# Design review: an antibody Fv against a peptidase S24-like protein

Target, a peptidase S24-like protein from Eubacteriales: MRNTSLEEELRSGKTCVSTTVGDSMEPMLRNRKDTIIIEPVHGRLKRYDLPLYRRPDGKYVLHRILHVKKNGYVICGDNRWWKENVPDEWIVGVVTEFYRGEEHIYITDRKYRLYVHLWCDFFWIRVLILRVKHILQRIKKK

Starting Fv, numbered sequentially along each chain: VH: QVQLVQSGAEVKKPGSSVKVSCKASGGSFGKSTIHWVRQAPGQGLEWIGRIKTSSDETNYNQKFKGRATITADKSTSTAYMELSSLRSEDTAVYYCARLPPPPPHFFDYWGQGTLVTVSS VL: QIQLTQSPSSLSASVGDRVTITCSASSSVYSNYWYQQKPGKAPKAWIYYTSNLVSGVPSRFSGSGSGTDYTLTISSLQPEDFATYYCQQKYGPIITFGGGTKVEIK

Predicted starting complex, target first:
Amino acid sequence: MRNTSLEEELRSGKTCVSTTVGDSMEPMLRNRKDTIIIEPVHGRLKRYDLPLYRRPDGKYVLHRILHVKKNGYVICGDNRWWKENVPDEWIVGVVTEFYRGEEHIYITDRKYRLYVHLWCDFFWIRVLILRVKHILQRIKKK
Amino acid sequence: QVQLVQSGAEVKKPGSSVKVSCKASGGSFGKSTIHWVRQAPGQGLEWIGRIKTSSDETNYNQKFKGRATITADKSTSTAYMELSSLRSEDTAVYYCARLPPPPPHFFDYWGQGTLVTVSS
Amino acid sequence: QIQLTQSPSSLSASVGDRVTITCSASSSVYSNYWYQQKPGKAPKAWIYYTSNLVSGVPSRFSGSGSGTDYTLTISSLQPEDFATYYCQQKYGPIITFGGGTKVEIK
Repeated sequence: MRNTSLEEELRSGKTCVSTTVGDSMEPMLRNRKDTIIIEPVHGRLKRYDLPLYRRPDGKYVLHRILHVKKNGYVICGDNRWWKENVPDEWIVGVVTEFYRGEEHIYITDRKYRLYVHLWCDFFWIRVLILRVKHILQRIKKK
Repeated sequence: QVQLVQSGAEVKKPGSSVKVSCKASGGSFGKSTIHWVRQAPGQGLEWIGRIKTSSDETNYNQKFKGRATITADKSTSTAYMELSSLRSEDTAVYYCARLPPPPPHFFDYWGQGTLVTVSS
Repeated sequence: QIQLTQSPSSLSASVGDRVTITCSASSSVYSNYWYQQKPGKAPKAWIYYTSNLVSGVPSRFSGSGSGTDYTLTISSLQPEDFATYYCQQKYGPIITFGGGTKVEIK
């Protein structure tokens, strides 16, 4: 069996399967509950795509494209409100299908596309919701 | 052990309908996707459609839309493919095949095939 | 719907030969699958996710490719490799098969 990293397999043209870690893509992709299928990238990505990318500090991130730029993207996690500029060269793969628990979901599915459009197109509402949640969580811990 | 057992061969007249069954055993039928693929004599594989058994969601090859109907019965772990308005070119072996719930996503189990002969 | 073109449609080769089968998609796809079918039997999964061998597939088989062009290679053809090979791709739930390549042993 190979001892290659996820990035090495993706760059060799192989499809990879991984379990989600972290809460940055909630509510759609849940921490340690869901399985994603990551494909190699062949060209430019589109708005709403879910790339896997590697930052210069070596951290791997799975967030959603909000806007396509000439040489990169504006990216934000579904459970975040801060945006990041990500150049093309950081991109290592893209999610094309996943399992929410045992439910198999394709990025072409109607319900998935509805979620993505609503959550991304009404971004300022998302920011409001998330900031309120953050404040309430701090109050509960105190 | 997963097995897919299909109904027996059928001879049909043009203009009639055929309904082929595919009974699954030893697996997670209600969590898998069942696909139907046919193969005319001496020809290649042709995808007809699929059903996601958890939700009854279907998708069809556009060639067969309007003629093919795929259904599933979770209580008996059986999928069905009905093809209407049969023509001689519909003579083929019809296969059911499974996409498993967890990755990797390839057709891991196939039925034995059902020969449908449409003769004038 | 994506169209897949396999080449050649048939070939004849000797035991020990290196055999290469190609599969071209009408537009870029993410990964590619291969199925082996022997006469009178249902197809068997052979290669998934472009280059991964299904359990039990001999190591003489390999797959490669990206974008629109994919290959299946048999490094040293054996008598049991006589079969028809189909490439397959998917777009969401939609499946397309290539026309098949019949491999005959001389």

All structures and effects on binding described here came from prediction, not laboratory measurement.

## CDR-H3 beside target E97

Round 1 made the replacement H:H105R (H: and L: mark the binder's heavy and light chains; target residues are unprefixed). The histidine had hydrogen-bonded to E97 and Y99 and rested against Y99 and H104. With arginine in place, the binder was predicted to outperform the starting design and became the running best.

H:R105 formed a salt bridge with E97 and both touched and hydrogen-bonded to H104, although H:P103 lost contact with I37. Pairing a dependable positive charge with the glutamate probably explained the gain.

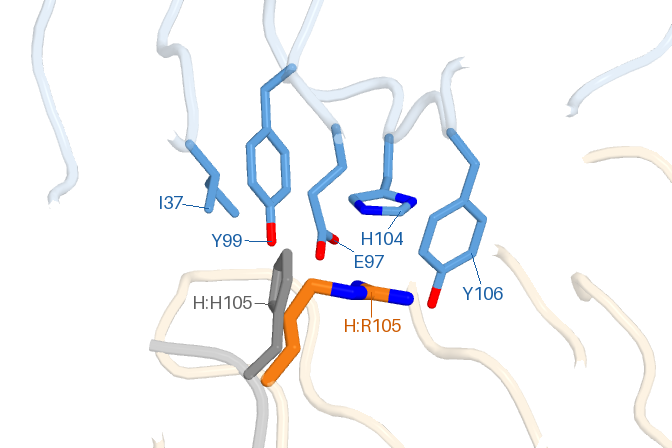
H:H105R near I37, E97, Y99, H104 and Y106, with the old side chain gray, the new one orange and target residues blue. These views use one predicted model apiece and draw its polar contacts as dashes; the discussion ignores those that don't recur across predictions.

## The light-chain loops around K14, E39 and T96

Round 2 combined L:S51F in CDR-L2 with L:G92I in CDR-L3. The serine had grazed K14, and the glycine Y106 and T108. Adding the pair was expected to weaken binding, so neither was kept.

L:F51 lay against G13 and K14, and L:I92 against T96, Y106, I107 and T108. CDR-H2 also gained contacts, including a salt bridge from H:R50 to D109, but L:Y30 lost V94 and L:Y91 lost T108. The added bulk may have disturbed the existing fit, though the contacts gave no clear explanation.

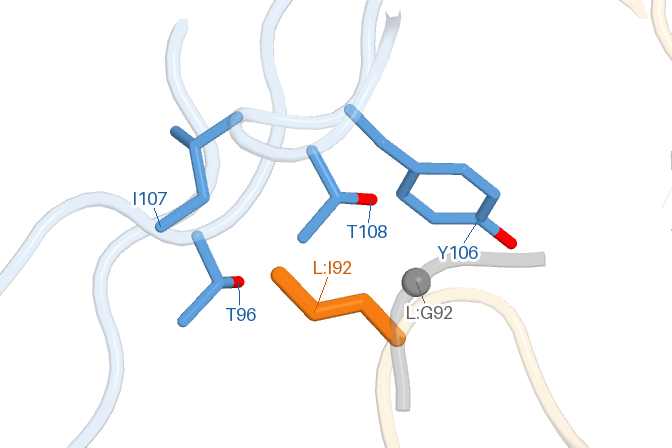
L:G92I with target T96, Y106, I107 and T108.

Round 3 tried L:Y30V in CDR-L1, where the tyrosine had lain across E39, V94 and T96. In the prediction, this variant looked like a worse binder than the running best. Valine reached only E39, and giving up the other contacts with nothing in return was the likely cost.

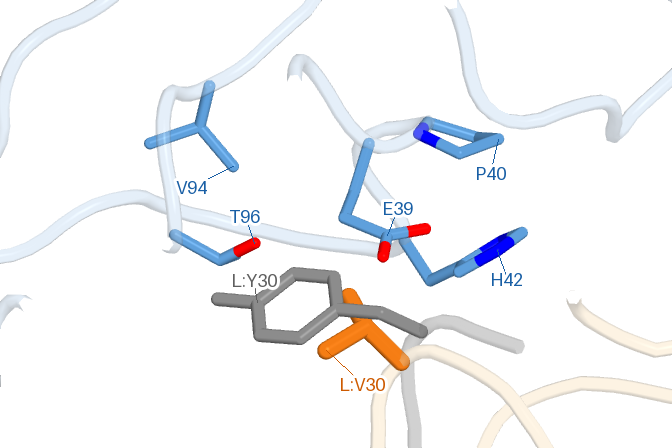
L:Y30V with target E39, P40, H42, V94 and T96.

Round 4 replaced the same tyrosine through L:Y30S and added L:N32V at a CDR-L1 position without steady target contact. The predicted effect was a far looser hold. No reliable bound arrangement emerged, so lost tyrosine packing could not be separated from a possible change in loop shape.

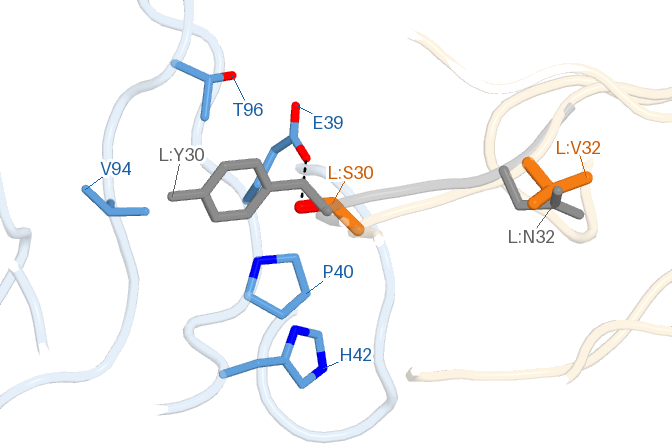
L:Y30S and L:N32V with target E39, P40, H42, V94 and T96.

Round 5 examined L:Y30R with L:K90P, removing both that tyrosine and the CDR-L3 lysine that formed a salt bridge with E97. Modelled binding was greatly diminished. The complex was too uncertain to read, but proline cannot supply the lysine's charge and may also have distorted the loop.

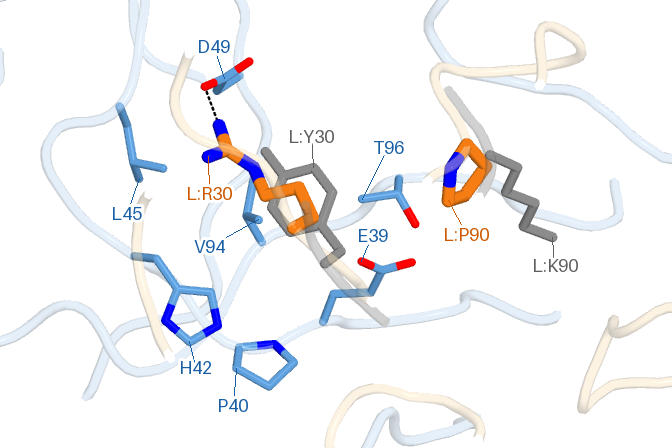
L:Y30R and L:K90P with target residues including E39, H42, V94 and T96.

Round 6 introduced L:S31Y in CDR-L1, where serine had lightly touched T15 and E39. With tyrosine in place, the binder was predicted to fall far short of the running best, which still carried only H:H105R. The variant could not be placed with confidence; a large ring may not have fitted the space.

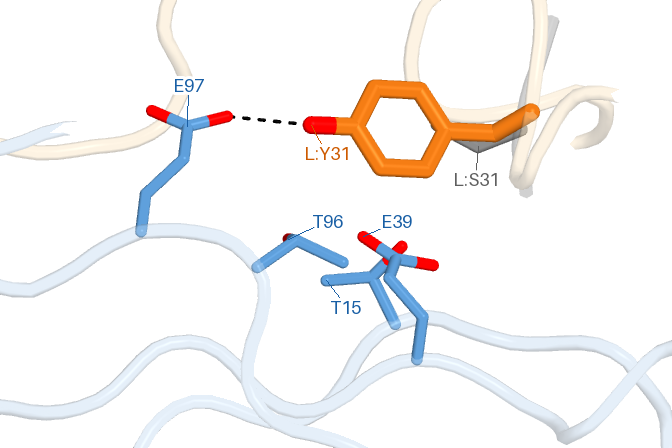
L:S31Y with target T15, E39, T96 and E97.

## CDR-H3 and neighboring loops, from G13 to D109

Round 7 paired H:P102I in CDR-H3 with L:Y30S. The proline had brushed Y99, while the tyrosine had covered E39, V94 and T96. Adding both was expected to tighten binding, and they joined the running best.

H:I102 still only brushed Y99, and L:S30 scarcely reached E39. The gains lay elsewhere: L:S28 met H42, L:T50 hydrogen-bonded to the G13 backbone, and L:N52 hydrogen-bonded to K14. The light chain apparently settled differently against the target. Neither replacement was isolated, and the contrast with round 4 suggested that the partner of L:Y30S mattered.

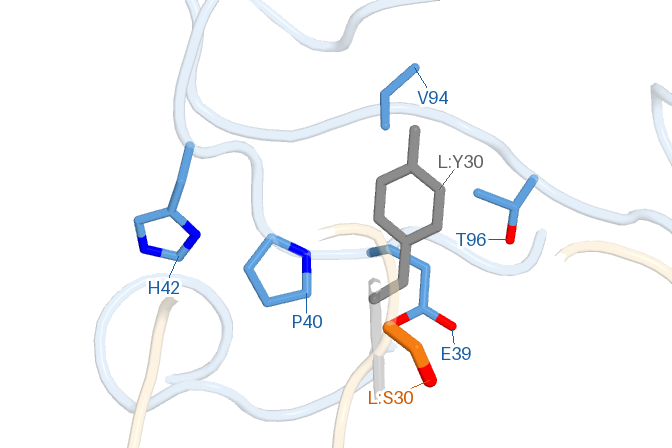
L:Y30S with target E39, P40, H42, V94 and T96.

Round 8 tried L:Y49F, removing the hydroxyl from a CDR-L2 ring that rested on T15 and V17. The modelled variant looked like a worse binder than the running best. Phenylalanine kept both contacts, while H:P103 gained packing against I37 and L:S30 against E39. The contacts did not explain the decline, though the hydroxyl may have suited these partly polar surroundings.

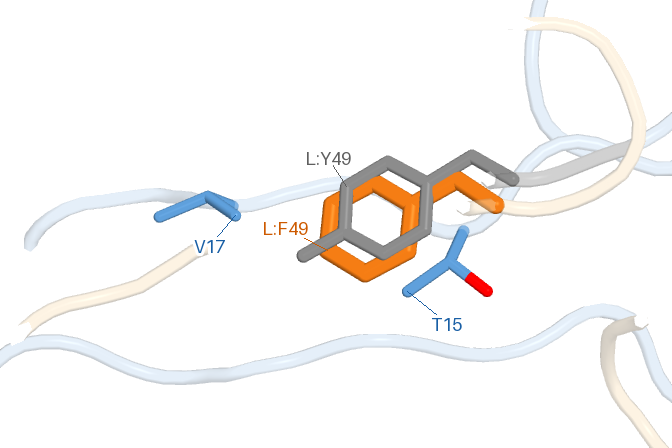
L:Y49F with target T15 and V17.

Round 9 combined H:E57P in CDR-H2 with L:S31G. The glutamate had sat near the similarly charged D109; the serine had hydrogen-bonded to T15 and, through its backbone, to E39. The computed hold became far looser, and no dependable pose was found. Any relief of charge repulsion was perhaps outweighed by losing the serine hydroxyl or altering either loop's flexibility.

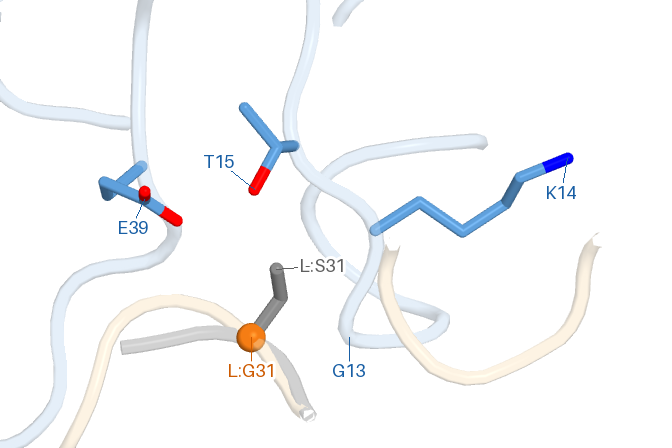
L:S31G laid onto the earlier design's pose, with target G13, K14, T15 and E39.

Round 10 examined H:P103G, removing a CDR-H3 proline nestled against V17 and Y99. Predicted binding was sharply diminished. The binder's placement became uncertain, but this lone replacement suggested that the ring supplied important nonpolar packing, loop rigidity or both.

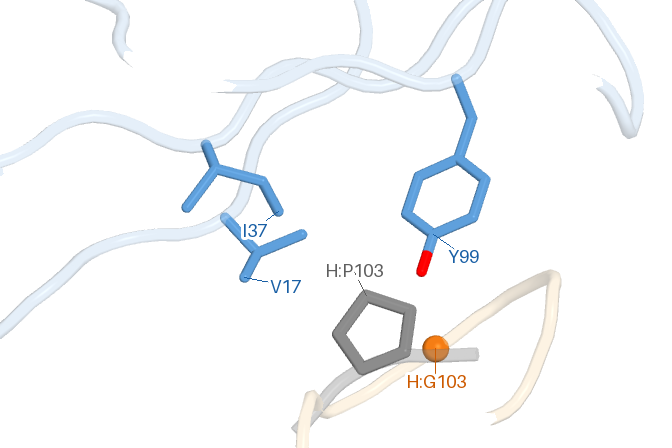
H:P103G with target V17, I37 and Y99.

Round 11 joined H:L99Y in CDR-H3 to L:T50I in CDR-L2. The leucine had just reached Y106, while the threonine had touched G13 and hydrogen-bonded to its backbone. With both in place, the binder was predicted to underperform the running best by a wide margin. No trustworthy contacts could be assigned. Isoleucine's lack of a hydroxyl and crowding by the tyrosine were both plausible causes.

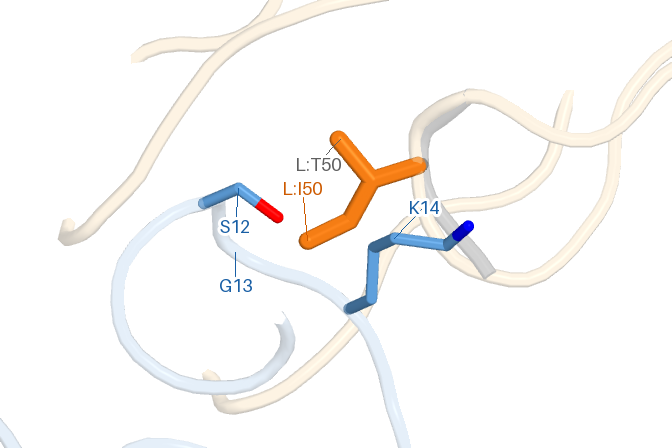
L:T50I laid onto the earlier design's pose, with target S12, G13 and K14.

## CDR-H1 and CDR-H2 near Y106

Round 12 introduced H:T33D in CDR-H1 and H:S55D in CDR-H2, where neither original residue had consistently touched the target. Adding them was expected to make binding tighter, and both were carried forward.

H:D33 hydrogen-bonded to Y106, H:R50 and H:K52 settled against that ring, and H:E57 hydrogen-bonded to the R110 backbone. On the other hand, H:D55 sat near the negative D109, L:S28 lost its packing against H42, and L:S31 lost its hydrogen bond to T15. Closer engagement of Y106 probably outweighed these costs, although the gain belonged to the pair.

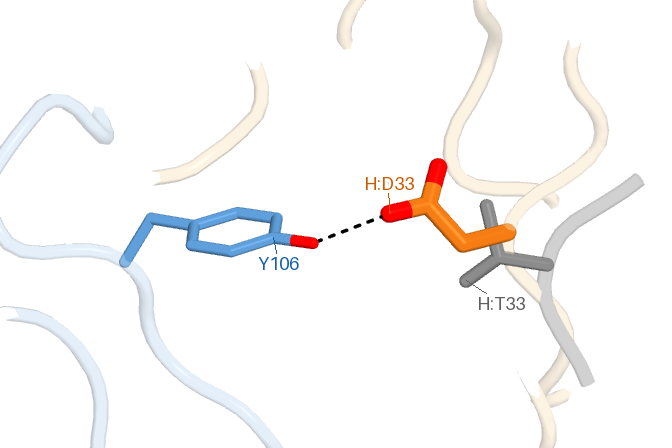
H:T33D with target Y106.

## The light-chain face and Y106

Round 13 combined L:S30A with L:Y49A. The serine had skimmed E39 and P40, and the tyrosine had covered T15 and V17. In the prediction, this variant looked like a far worse binder than the running best.

L:A30 touched E39 and made a backbone hydrogen bond to H42, while L:A49 retained only T15. L:S28 lost its backbone bond with H42, and H:K52 left Y106. Removing the ring from V17 was a likely cause, though not an isolated one.

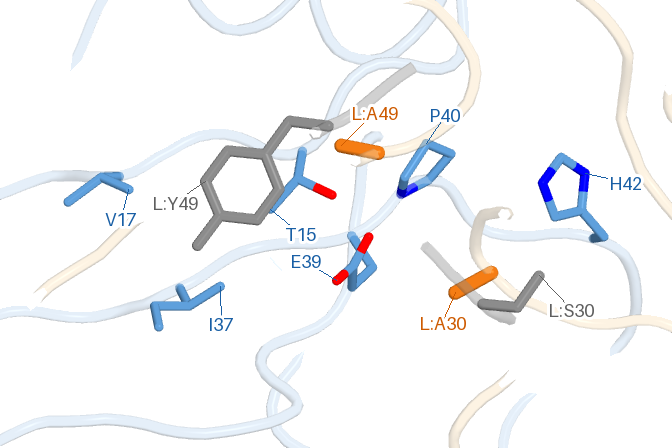
L:Y49A and L:S30A with target T15, V17, I37, E39, P40 and H42.

Round 14 paired L:T50I with L:K90L, replacing the hydrogen-bond partner of the G13 backbone and a salt-bridge partner of E97. The predicted effect was a much looser hold, with no convincing bound arrangement. Neither hydrocarbon side chain could reproduce those polar interactions, so either loss may have been responsible.

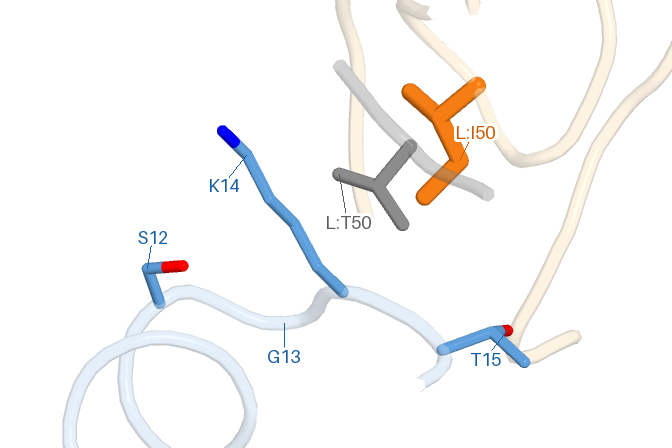
L:T50I with target S12, G13, K14 and T15.

Round 15 examined H:D33N with L:G92Y. The aspartate had hydrogen-bonded to Y106, and the glycine had lightly touched T96 and Y106. Computed binding was diminished, and the running best stood.

H:N33 only grazed H104 and Y106, while L:Y92 lay against E39 and T96. H:R105 gained a hydrogen bond to Y99, but H:K52 lost Y106, L:V29 lost E39, and H:D55 approached the negative E103. L:S28 traded its backbone bond with H42 for packing. A weaker grip on Y106, extra bulk in CDR-L3, or both could have explained the result.

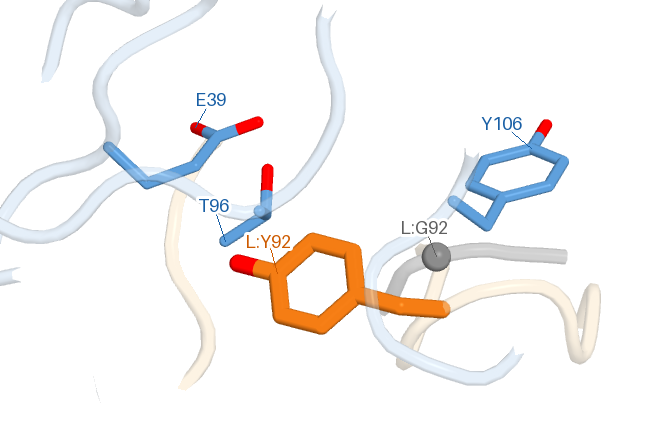
L:G92Y with target E39, T96 and Y106.

## The whole interface

The best design carried H:T33D, H:S55D, H:P102I, H:H105R and L:Y30S. It was predicted to bind far better than the start, with moderate confidence in the modelled interface.

Final sequence: VH: QVQLVQSGAEVKKPGSSVKVSCKASGGSFGKSDIHWVRQAPGQGLEWIGRIKTSDDETNYNQKFKGRATITADKSTSTAYMELSSLRSEDTAVYYCARLPPIPPRFFDYWGQGTLVTVSS VL: QIQLTQSPSSLSASVGDRVTITCSASSSVSSNYWYQQKPGKAPKAWIYYTSNLVSGVPSRFSGSGSGTDYTLTISSLQPEDFATYYCQQKYGPIITFGGGTKVEIK

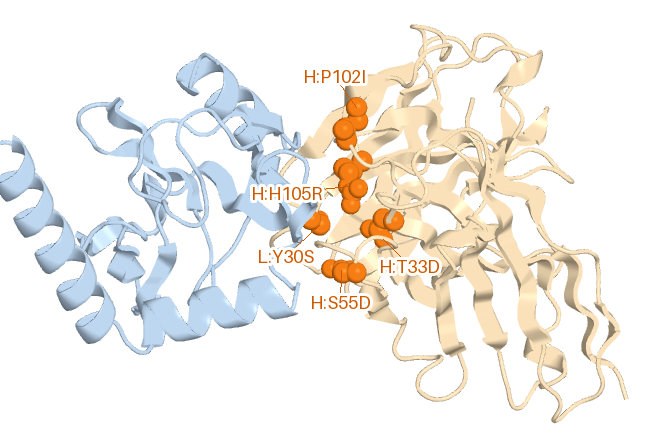
The final complex, with the target pale blue, the binder pale orange and side chains differing from the start as orange spheres.

The predictions favored positive side chains facing E97, namely H:R105 and L:K90, with the arginine the only improvement shown in isolation. Around V17 they favored proline at H:103 and tyrosine at L:49, where even phenylalanine fell short. On the weaker evidence of paired replacements, they favored aspartate at H:33 facing Y106, flanked by H:R50 and H:K52, and small hydrogen-bonding residues at L:50 and L:31 facing G13 and E39.

They argued against a large ring at L:31, glycine at H:103, and combinations that added bulk at L:92 or made L:50 or L:90 nonpolar. Shrinking L:Y30 was favored only as serine alongside H:P102I. Additional contacts did not by themselves mean tighter predicted binding, particularly when existing ones were displaced.